Scientist: The target is a DUF2188 domain-containing protein from Streptomyces. Its site consists mainly of a beta strand and the start of a neighboring helix.

The target sequence is: MATKSTWKVFARVEKNGKYAEYDDVATIHSPSGVPTAKDVLAAQLTEIIRQNPHLRGGRITGTATRIN

The starting design, a 92-residue minibinder, is: RVEREARRFNREALAYIRELARANGYSRAVFDLTPGGSPRRRRRMLRRLRRALRRFRRSGERDPRALVDRLLDVAAEENPDDLSVTYTFAFD

Backbone model:
């Protein structure tokens, strides 16, 4: 049975005057247990950089807080 | 006062990271890590980060990426359900 966790996530990457951010609630189902806040933030940062490769190496601001 | 401690930590960590980076053939390194949250939480995290830096220096590990990864891990381990941090790192 997959483990469910719900997270309030903010992730922002900024470089050279440009930025992208994610600010929303995410529900995660994982068969390997509840992820850590580091894991949750890292996954979202990876997706931001995938969509915005010009922001790679930029300044990162992030929070991830479990709400359930 | 916590701001001065954060700046001091970042200067010390960057200096060592640049030393390791140069030894590994990198010409430039950028690192800055600022804990978020209340002043009490930030002070606690800074103490843990400084301890981690000291332990890493004693460990004999020479990979600057391993140090940065360890410092980020320590920042995350303070509370596995709630992480708040602002940081930059890059090597070339």
């Amino acid at each position: 049975m997959a483990t469910k966790s719900t997270w309030k996530v903010f992730a922002r990457v900024e470089k050279n005057g440009k930025y992208a951010e994610y600010d929303d609630v995410a529900t995660i189902h994982s068969p390997s247990g509840v992820p850590t806040a580091k894991d949750v933030l890292a996954a979202q940062l990876t997706e931001i950089i995938r969509q915005n490769p010009h922001l790679r190496g930029g300044r990162i601001t992030g929070t991830a807080t479990r709400i359930n | 006062r916590v701001e001065r401690e954060a700046r001091r930590f970042n200067r010390e960590a960057l200096a060592y990271i640049r030393e390791l980076a140069r030894a590994n053939g990198y010409s430039r390194a950028v690192f800055d890590l600022t804990p978020g949250g209340s002043p009490r939480r930030r002070r606690r995290m800074l103490r843990r980060l400084r301890r981690a830096l000291r332990r890493f220096r004693r460990s004999g590990e020479r990979d600057p990426r391993a140090l940065v990864d360890r410092l980020l891990d320590v920042a995350a381990e303070e509370n596995p359900d709630d992480l708040s941090v602002t940081y930059t790192f890059a090597f070339d």

How do they meet?

Colleague: The binder's second strand pairs with the target strand running from R59 to R66, while its third helix lies against target K38. Every structure and outcome here reflects a computed view of the interface, with no lab measurement behind it.

Scientist: We'll call the best design so far the baseline and make each substitution in it. Is T88E expected to enhance or reduce affinity?

Colleague: It is expected to enhance it greatly. On the binder's second strand, threonine only grazes target G57, G58 and R59. Glutamate lies against R59 and forms a salt bridge, while binder D32 loses its own bridge to that arginine. The longer reach and opposite charge plausibly suit R59. This variant becomes the baseline.

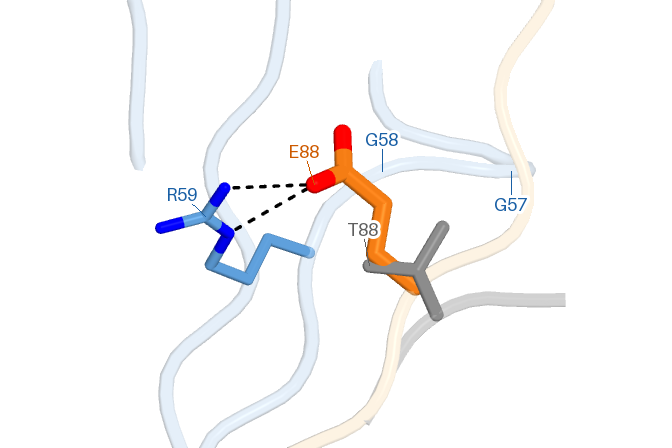
T88E beside target G57, G58 and R59, with the old side chain gray, the new one orange and target residues blue. Only one of the repeated predictions is pictured each time, with dashes for its possible hydrogen bonds; the text counts only contacts that most of the models share.

Scientist: If we make M45R, V74L and P80E, do we lose affinity?

Colleague: Yes, predicted affinity falls sharply. Binder loop residue P80 rests on target T36 and shares a backbone hydrogen bond with A37, whereas the two helix positions have no lasting target contact. The variant cannot be placed reliably, and no single substitution can be blamed.

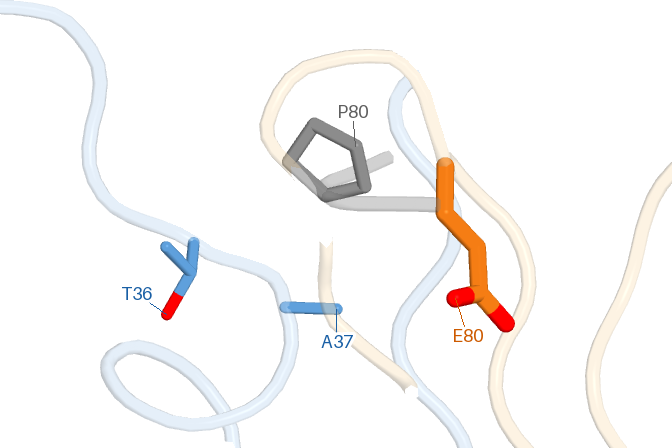
P80E near target T36 and A37.

Scientist: Does the variant with R1S, D82H and Y87W retain less affinity than the baseline?

Colleague: No, it is predicted to hold more, so all three carry forward. Binder position 1 makes no steady contact either way. Histidine keeps the aspartate's hydrogen bond to target T65 but loses its packing there. Tryptophan, like tyrosine, lies against target I60 and bonds to its backbone. These similar contacts don't reveal which substitution helps.

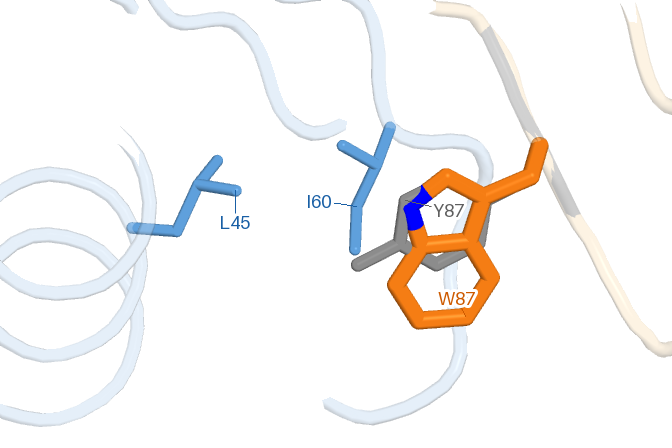
Y87W beside target L45 and I60.

Scientist: What happens to binding with L83R, E88I and F89Y?

Colleague: It likely goes far down, with no dependable binding arrangement. In the baseline, binder L83 nestles against target A37 and K38, E88 pairs with target R59, and F89 skims target G57. Arginine beside K38 could be repelled, though its effect isn't isolated here.

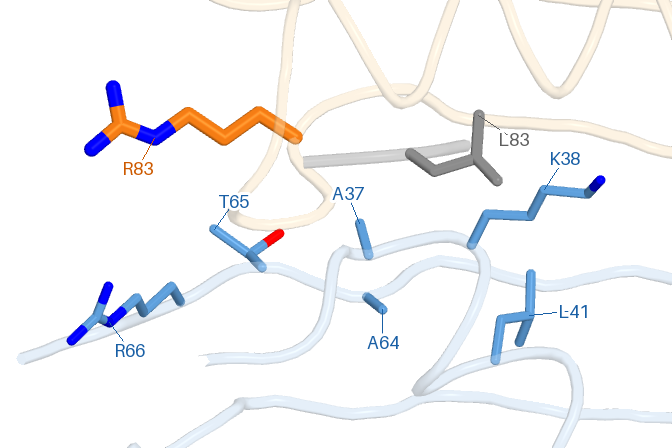
L83R overlaid on the baseline pose, near target A37, K38, L41 and A64.

Scientist: Relative to the baseline, is the E88T variant tighter or looser?

Colleague: Much looser, as modelled. The restored threonine touches target R59 and hydrogen-bonds to the backbone of G58, and binder T86 gains a bond to target T61. The salt bridge is gone, however, and this short side chain apparently offers too little in exchange.

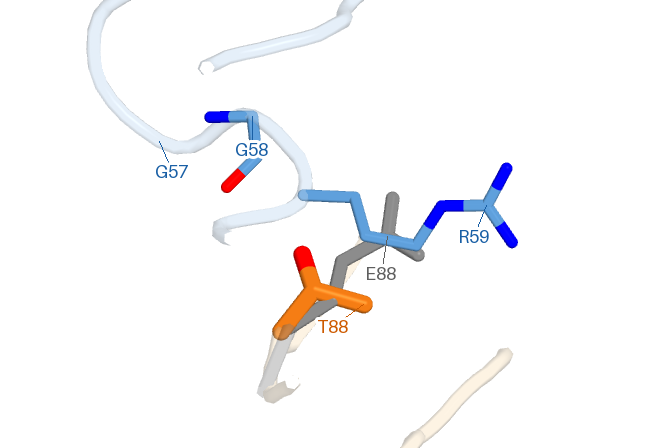
E88T beside target G57, G58 and R59.

Scientist: Hypothetically, would L72R make binding worse or better?

Colleague: Far worse, the prediction says. This leucine on the binder's third helix leans on target K38, and with arginine no reliable complex emerges. Lysine has a hydrocarbon stem and a positive tip, so replacing a nonpolar neighbor with a positive one may trade packing for repulsion.

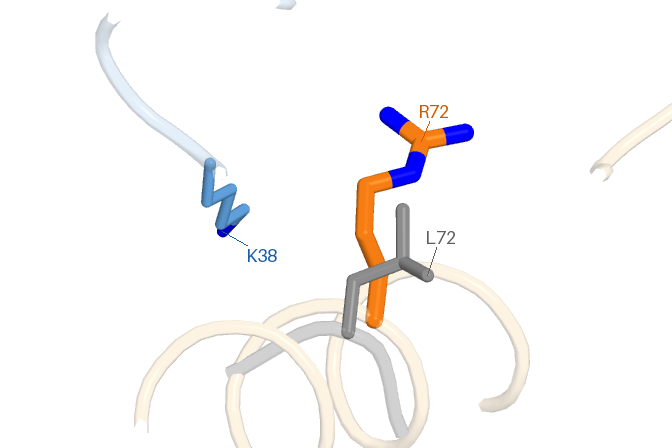
L72R overlaid on the baseline pose, beside target K38.

Scientist: Would you expect E88K to enhance affinity or reduce it?

Colleague: It is expected to reduce it greatly. Lysine still lies along target R59, but the salt bridge disappears and two positive groups become neighbors. Length alone seems insufficient when the charge is unfavorable.

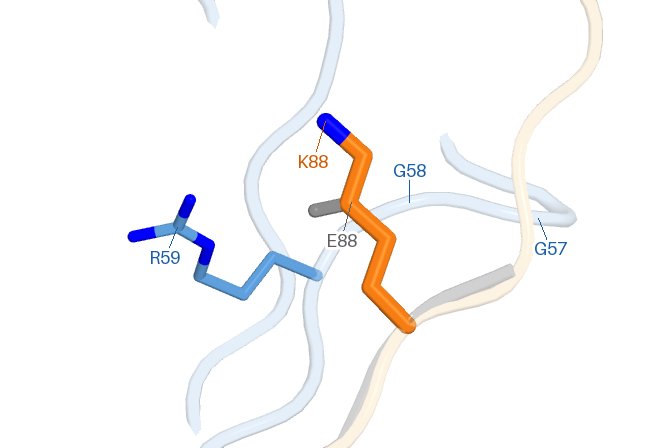
E88K beside target G57, G58 and R59.

Scientist: Do we lose affinity with P80F, D81H and V85Y?

Colleague: Yes, computed affinity drops steeply, and the binder's placement becomes uncertain. The original residues make backbone hydrogen bonds to target A37, R66 and G62, respectively. Such bonds need the chains in close register, which three new aromatic rings might disturb.

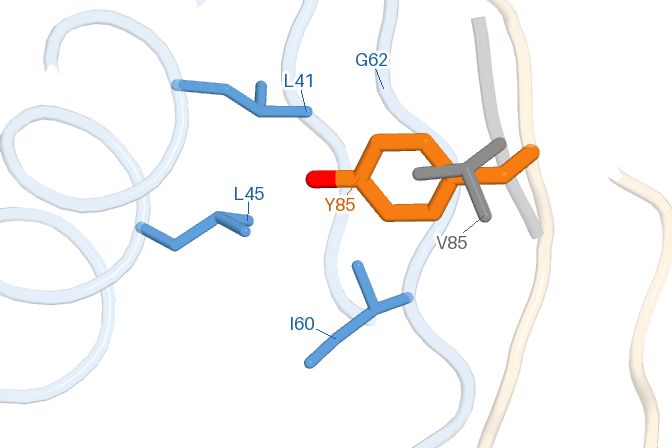
V85Y overlaid on the baseline pose, near target L41, L45, I60 and G62.

Scientist: Does the H82G variant retain less affinity?

Colleague: Yes, it is predicted to retain far less. Histidine hydrogen-bonds to target T65, while glycine only brushes W7, A37, A64 and T65. Glycine's flexibility may also loosen the binder's strand. A new bond from binder T86 to target T61 evidently doesn't compensate.

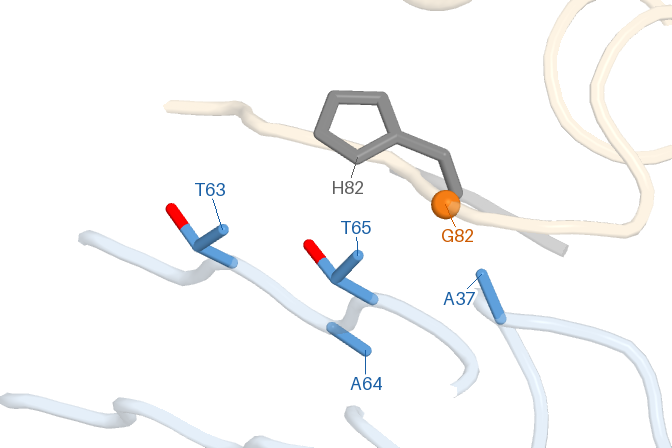
H82G near target A37, T63, A64 and T65.

Scientist: What happens to binding with A76K, D81S and L83F?

Colleague: It likely falls a long way, leaving no trustworthy pose. In the baseline, binder A76 sits at the edge of target T36 and K38, D81 rests against target R66, and L83 fits against target A37 and K38. Added positive charge, a lost acid or crowding by phenylalanine could each contribute.

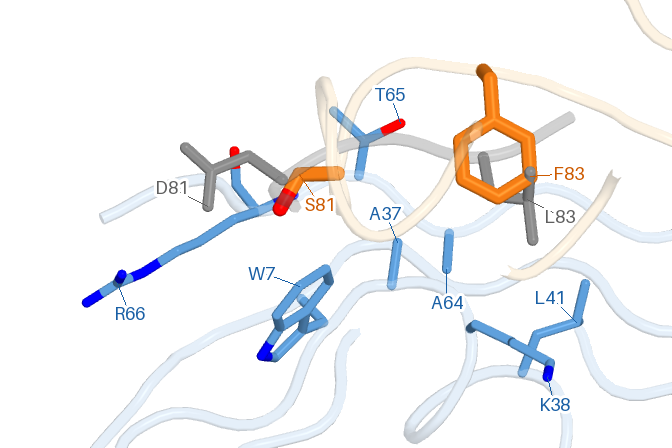
L83F and D81S overlaid on the baseline pose, near target W7, A37, K38 and R66.

Scientist: Is a variant with L72E, L83W and S84L tighter or looser than the baseline?

Colleague: Far looser in the prediction, with no settled placement. Both original leucines contact target K38, and binder S84 hydrogen-bonds to target T63. Tryptophan may be too large, and leucine lacks serine's hydroxyl. Any attraction between the new glutamate and K38 fails to rescue the combination.

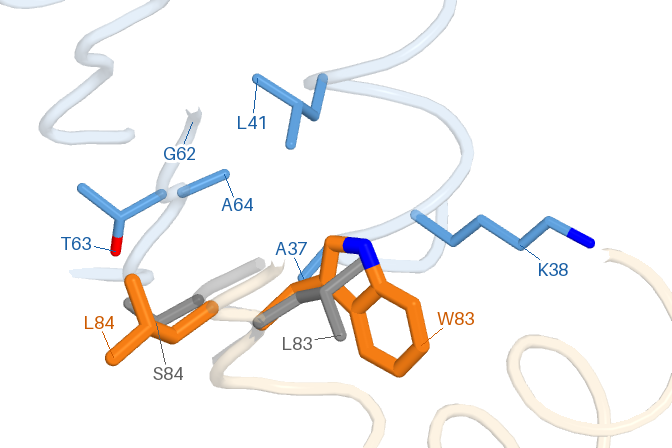
L83W and S84L near target A37, K38, L41 and T63.

Scientist: Would A76I, V85R and E88Q make binding worse or better?

Colleague: Much worse, as computed, and the new contacts are uncertain. Isoleucine adds bulk near target K38, arginine puts a charge where valine pairs with target G62, and neutral glutamine cannot keep the salt bridge to target R59. Their effects can't be separated.

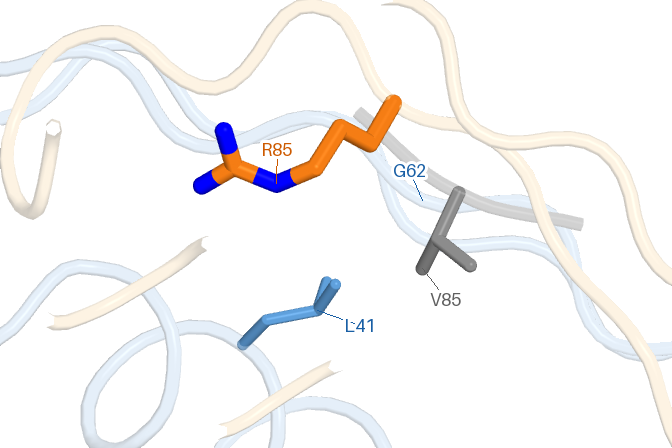
V85R overlaid on the baseline pose, near target L41 and G62.

Scientist: Is A76H expected to be affinity-enhancing or affinity-reducing?

Colleague: It is expected to be strongly reducing. Histidine on the binder's third helix presses against target T36 and K38, which alanine hardly reaches. But K38 loses its salt bridge with binder D69 and its contact with binder L72, and binder L83 loses its packing against target A37. The larger side chain seems to gain contact at its neighbors' expense.

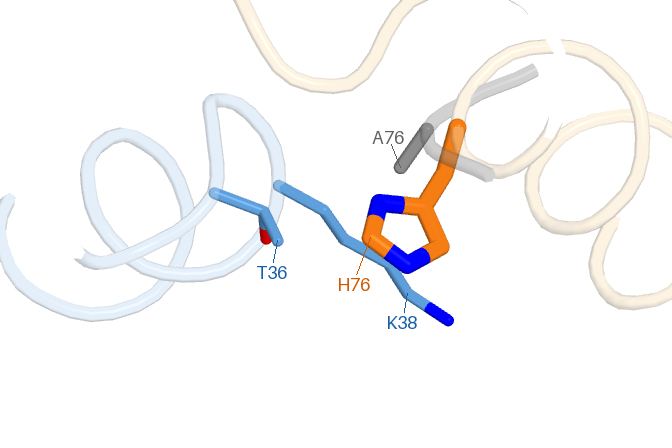
A76H beside target T36 and K38.

Scientist: If we make H82K, S84D and W87Y, do we lose affinity?

Colleague: Yes, the modelled loss is large. Lysine touches target T65 without histidine's hydrogen bond. Aspartate keeps serine's hydrogen bond to target T63 but loses the packing, and tyrosine preserves the contacts with target I60. The contacts change at binder positions 82 and 84, though that doesn't prove either is responsible.

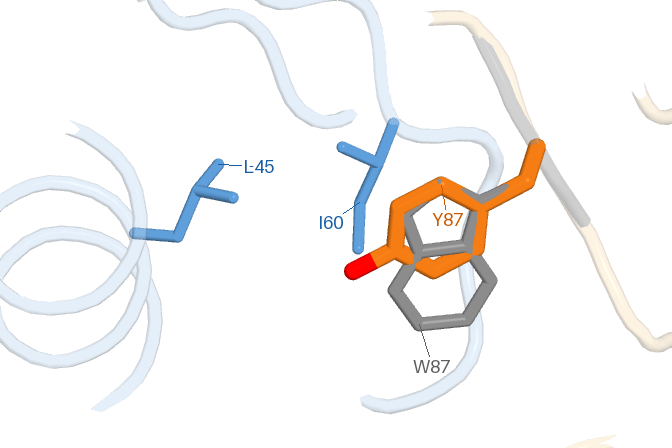
W87Y beside target L45 and I60.

Scientist: Does the variant with P80E alone retain less affinity?

Colleague: Yes, it is predicted to retain less. Glutamate keeps the backbone bond to target A37 and adds contact with T36, so the contacts don't explain the decline. Proline's rigidity may help shape the loop leading into the binder's strand.

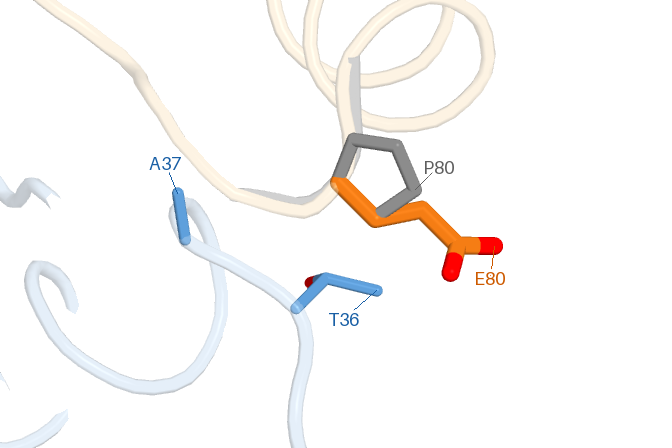
P80E beside target T36 and A37.

Scientist: What happens to binding in the D81L variant?

Colleague: It likely goes down sharply, and no convincing complex is predicted. This loop aspartate lies against target R66 and bonds to its backbone. Leucine could in principle make the same backbone bond, which suggests that aspartate's size, charge or influence on the loop matters.

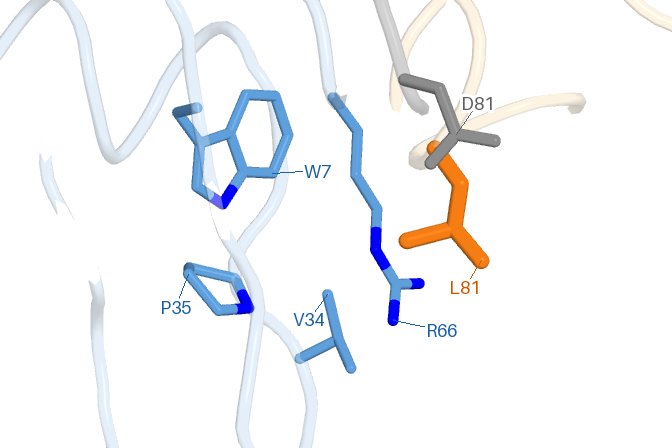
D81L near target W7, V34, P35 and R66.

Scientist: Relative to the baseline, is W87I tighter or looser?

Colleague: Neither; predicted affinity roughly matches. Isoleucine keeps both the backbone bond and the nonpolar contact with target I60, so a large aromatic ring appears unnecessary. With no clear gain, the baseline keeps tryptophan.

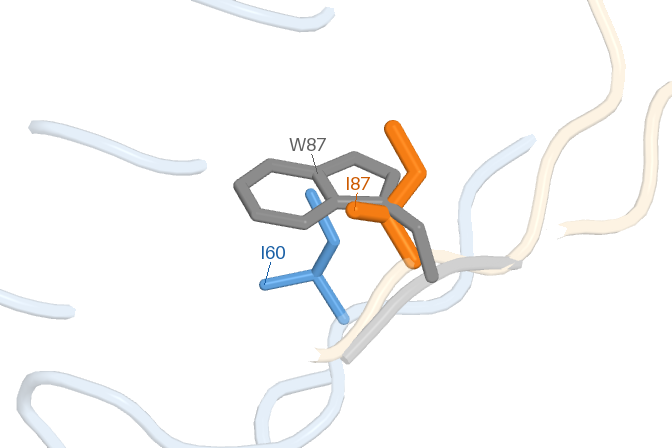
W87I beside target I60.

Scientist: Hypothetically, would E88L make binding worse or better?

Colleague: Neither, as modelled, so glutamate stays. Leucine gives up the salt bridge but lies against both target G58 and R59. Nonpolar contact can apparently stand in for charge pairing, whereas threonine may be too short and lysine brings repulsion.

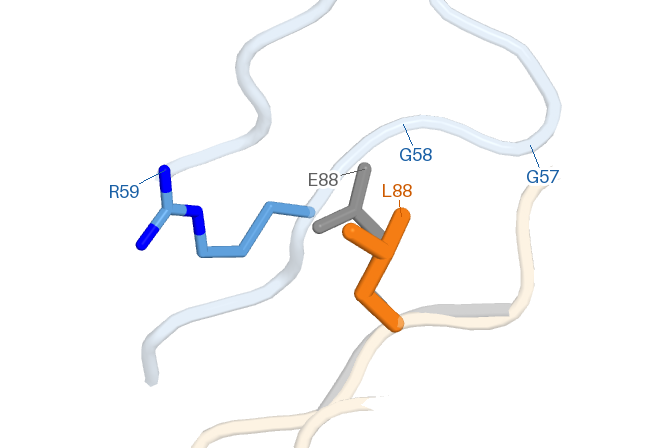
E88L beside target G57, G58 and R59.

Scientist: Are D81N, V85L and T86R together expected to enhance or reduce affinity?

Colleague: They are expected to reduce it greatly. Asparagine keeps the contacts with target R66, leucine keeps the bond to target G62 while reaching L41, and arginine, like threonine, touches target R59. The contacts don't account for the loss. Charge might, since the variant removes an acid near one target arginine and adds a positive group near another.

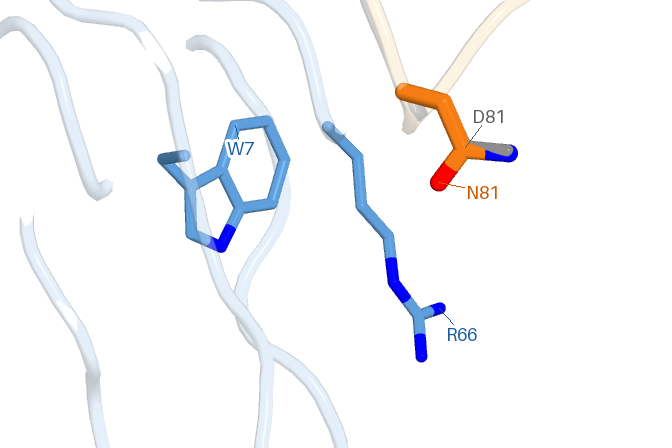
D81N beside target W7 and R66.

Scientist: Which design is best overall?

Colleague: The one carrying R1S, D82H, Y87W and T88E. It has a confidently modelled interface and is predicted to bind far better than the start.

Its sequence is: SVEREARRFNREALAYIRELARANGYSRAVFDLTPGGSPRRRRRMLRRLRRALRRFRRSGERDPRALVDRLLDVAAEENPDHLSVTWEFAFD

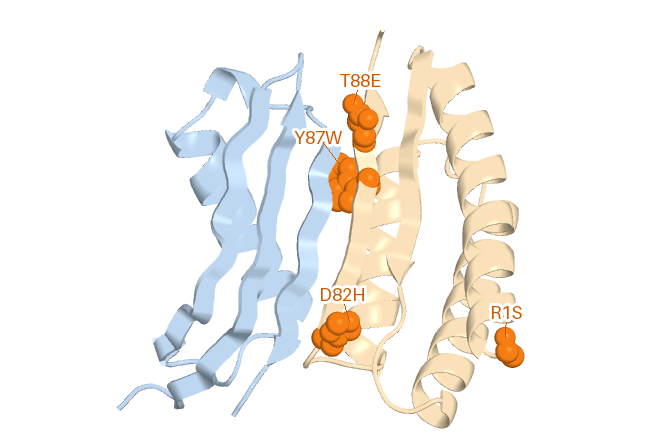
The final complex, with the target pale blue, the binder pale orange and side chains that differ from the start as orange spheres.

Scientist: What does this target want from a binder?

Colleague: The predictions favor a paired strand, with backbone bonds from binder positions 81, 83, 85 and 87 to target R66, A64, G62 and I60. Leading into it, they favor proline at 80 and aspartate at 81. Along it, the best design has hydrogen-bonding side chains at 82 and 84 for the target's threonines, leucine at 83 and valine at 85, although only 82 among these is changed alone. Binder position 87 accepts tryptophan or isoleucine against target I60, and 88 prefers glutamate or leucine against target R59.

Around target K38, the favored arrangement is binder L72, the acids D69 and D73, and a small residue at 76. The predictions argue against adding positive charge beside target K38 or R59, and against bulk at binder position 76, leucine at 81, glycine at 82 or threonine at 88.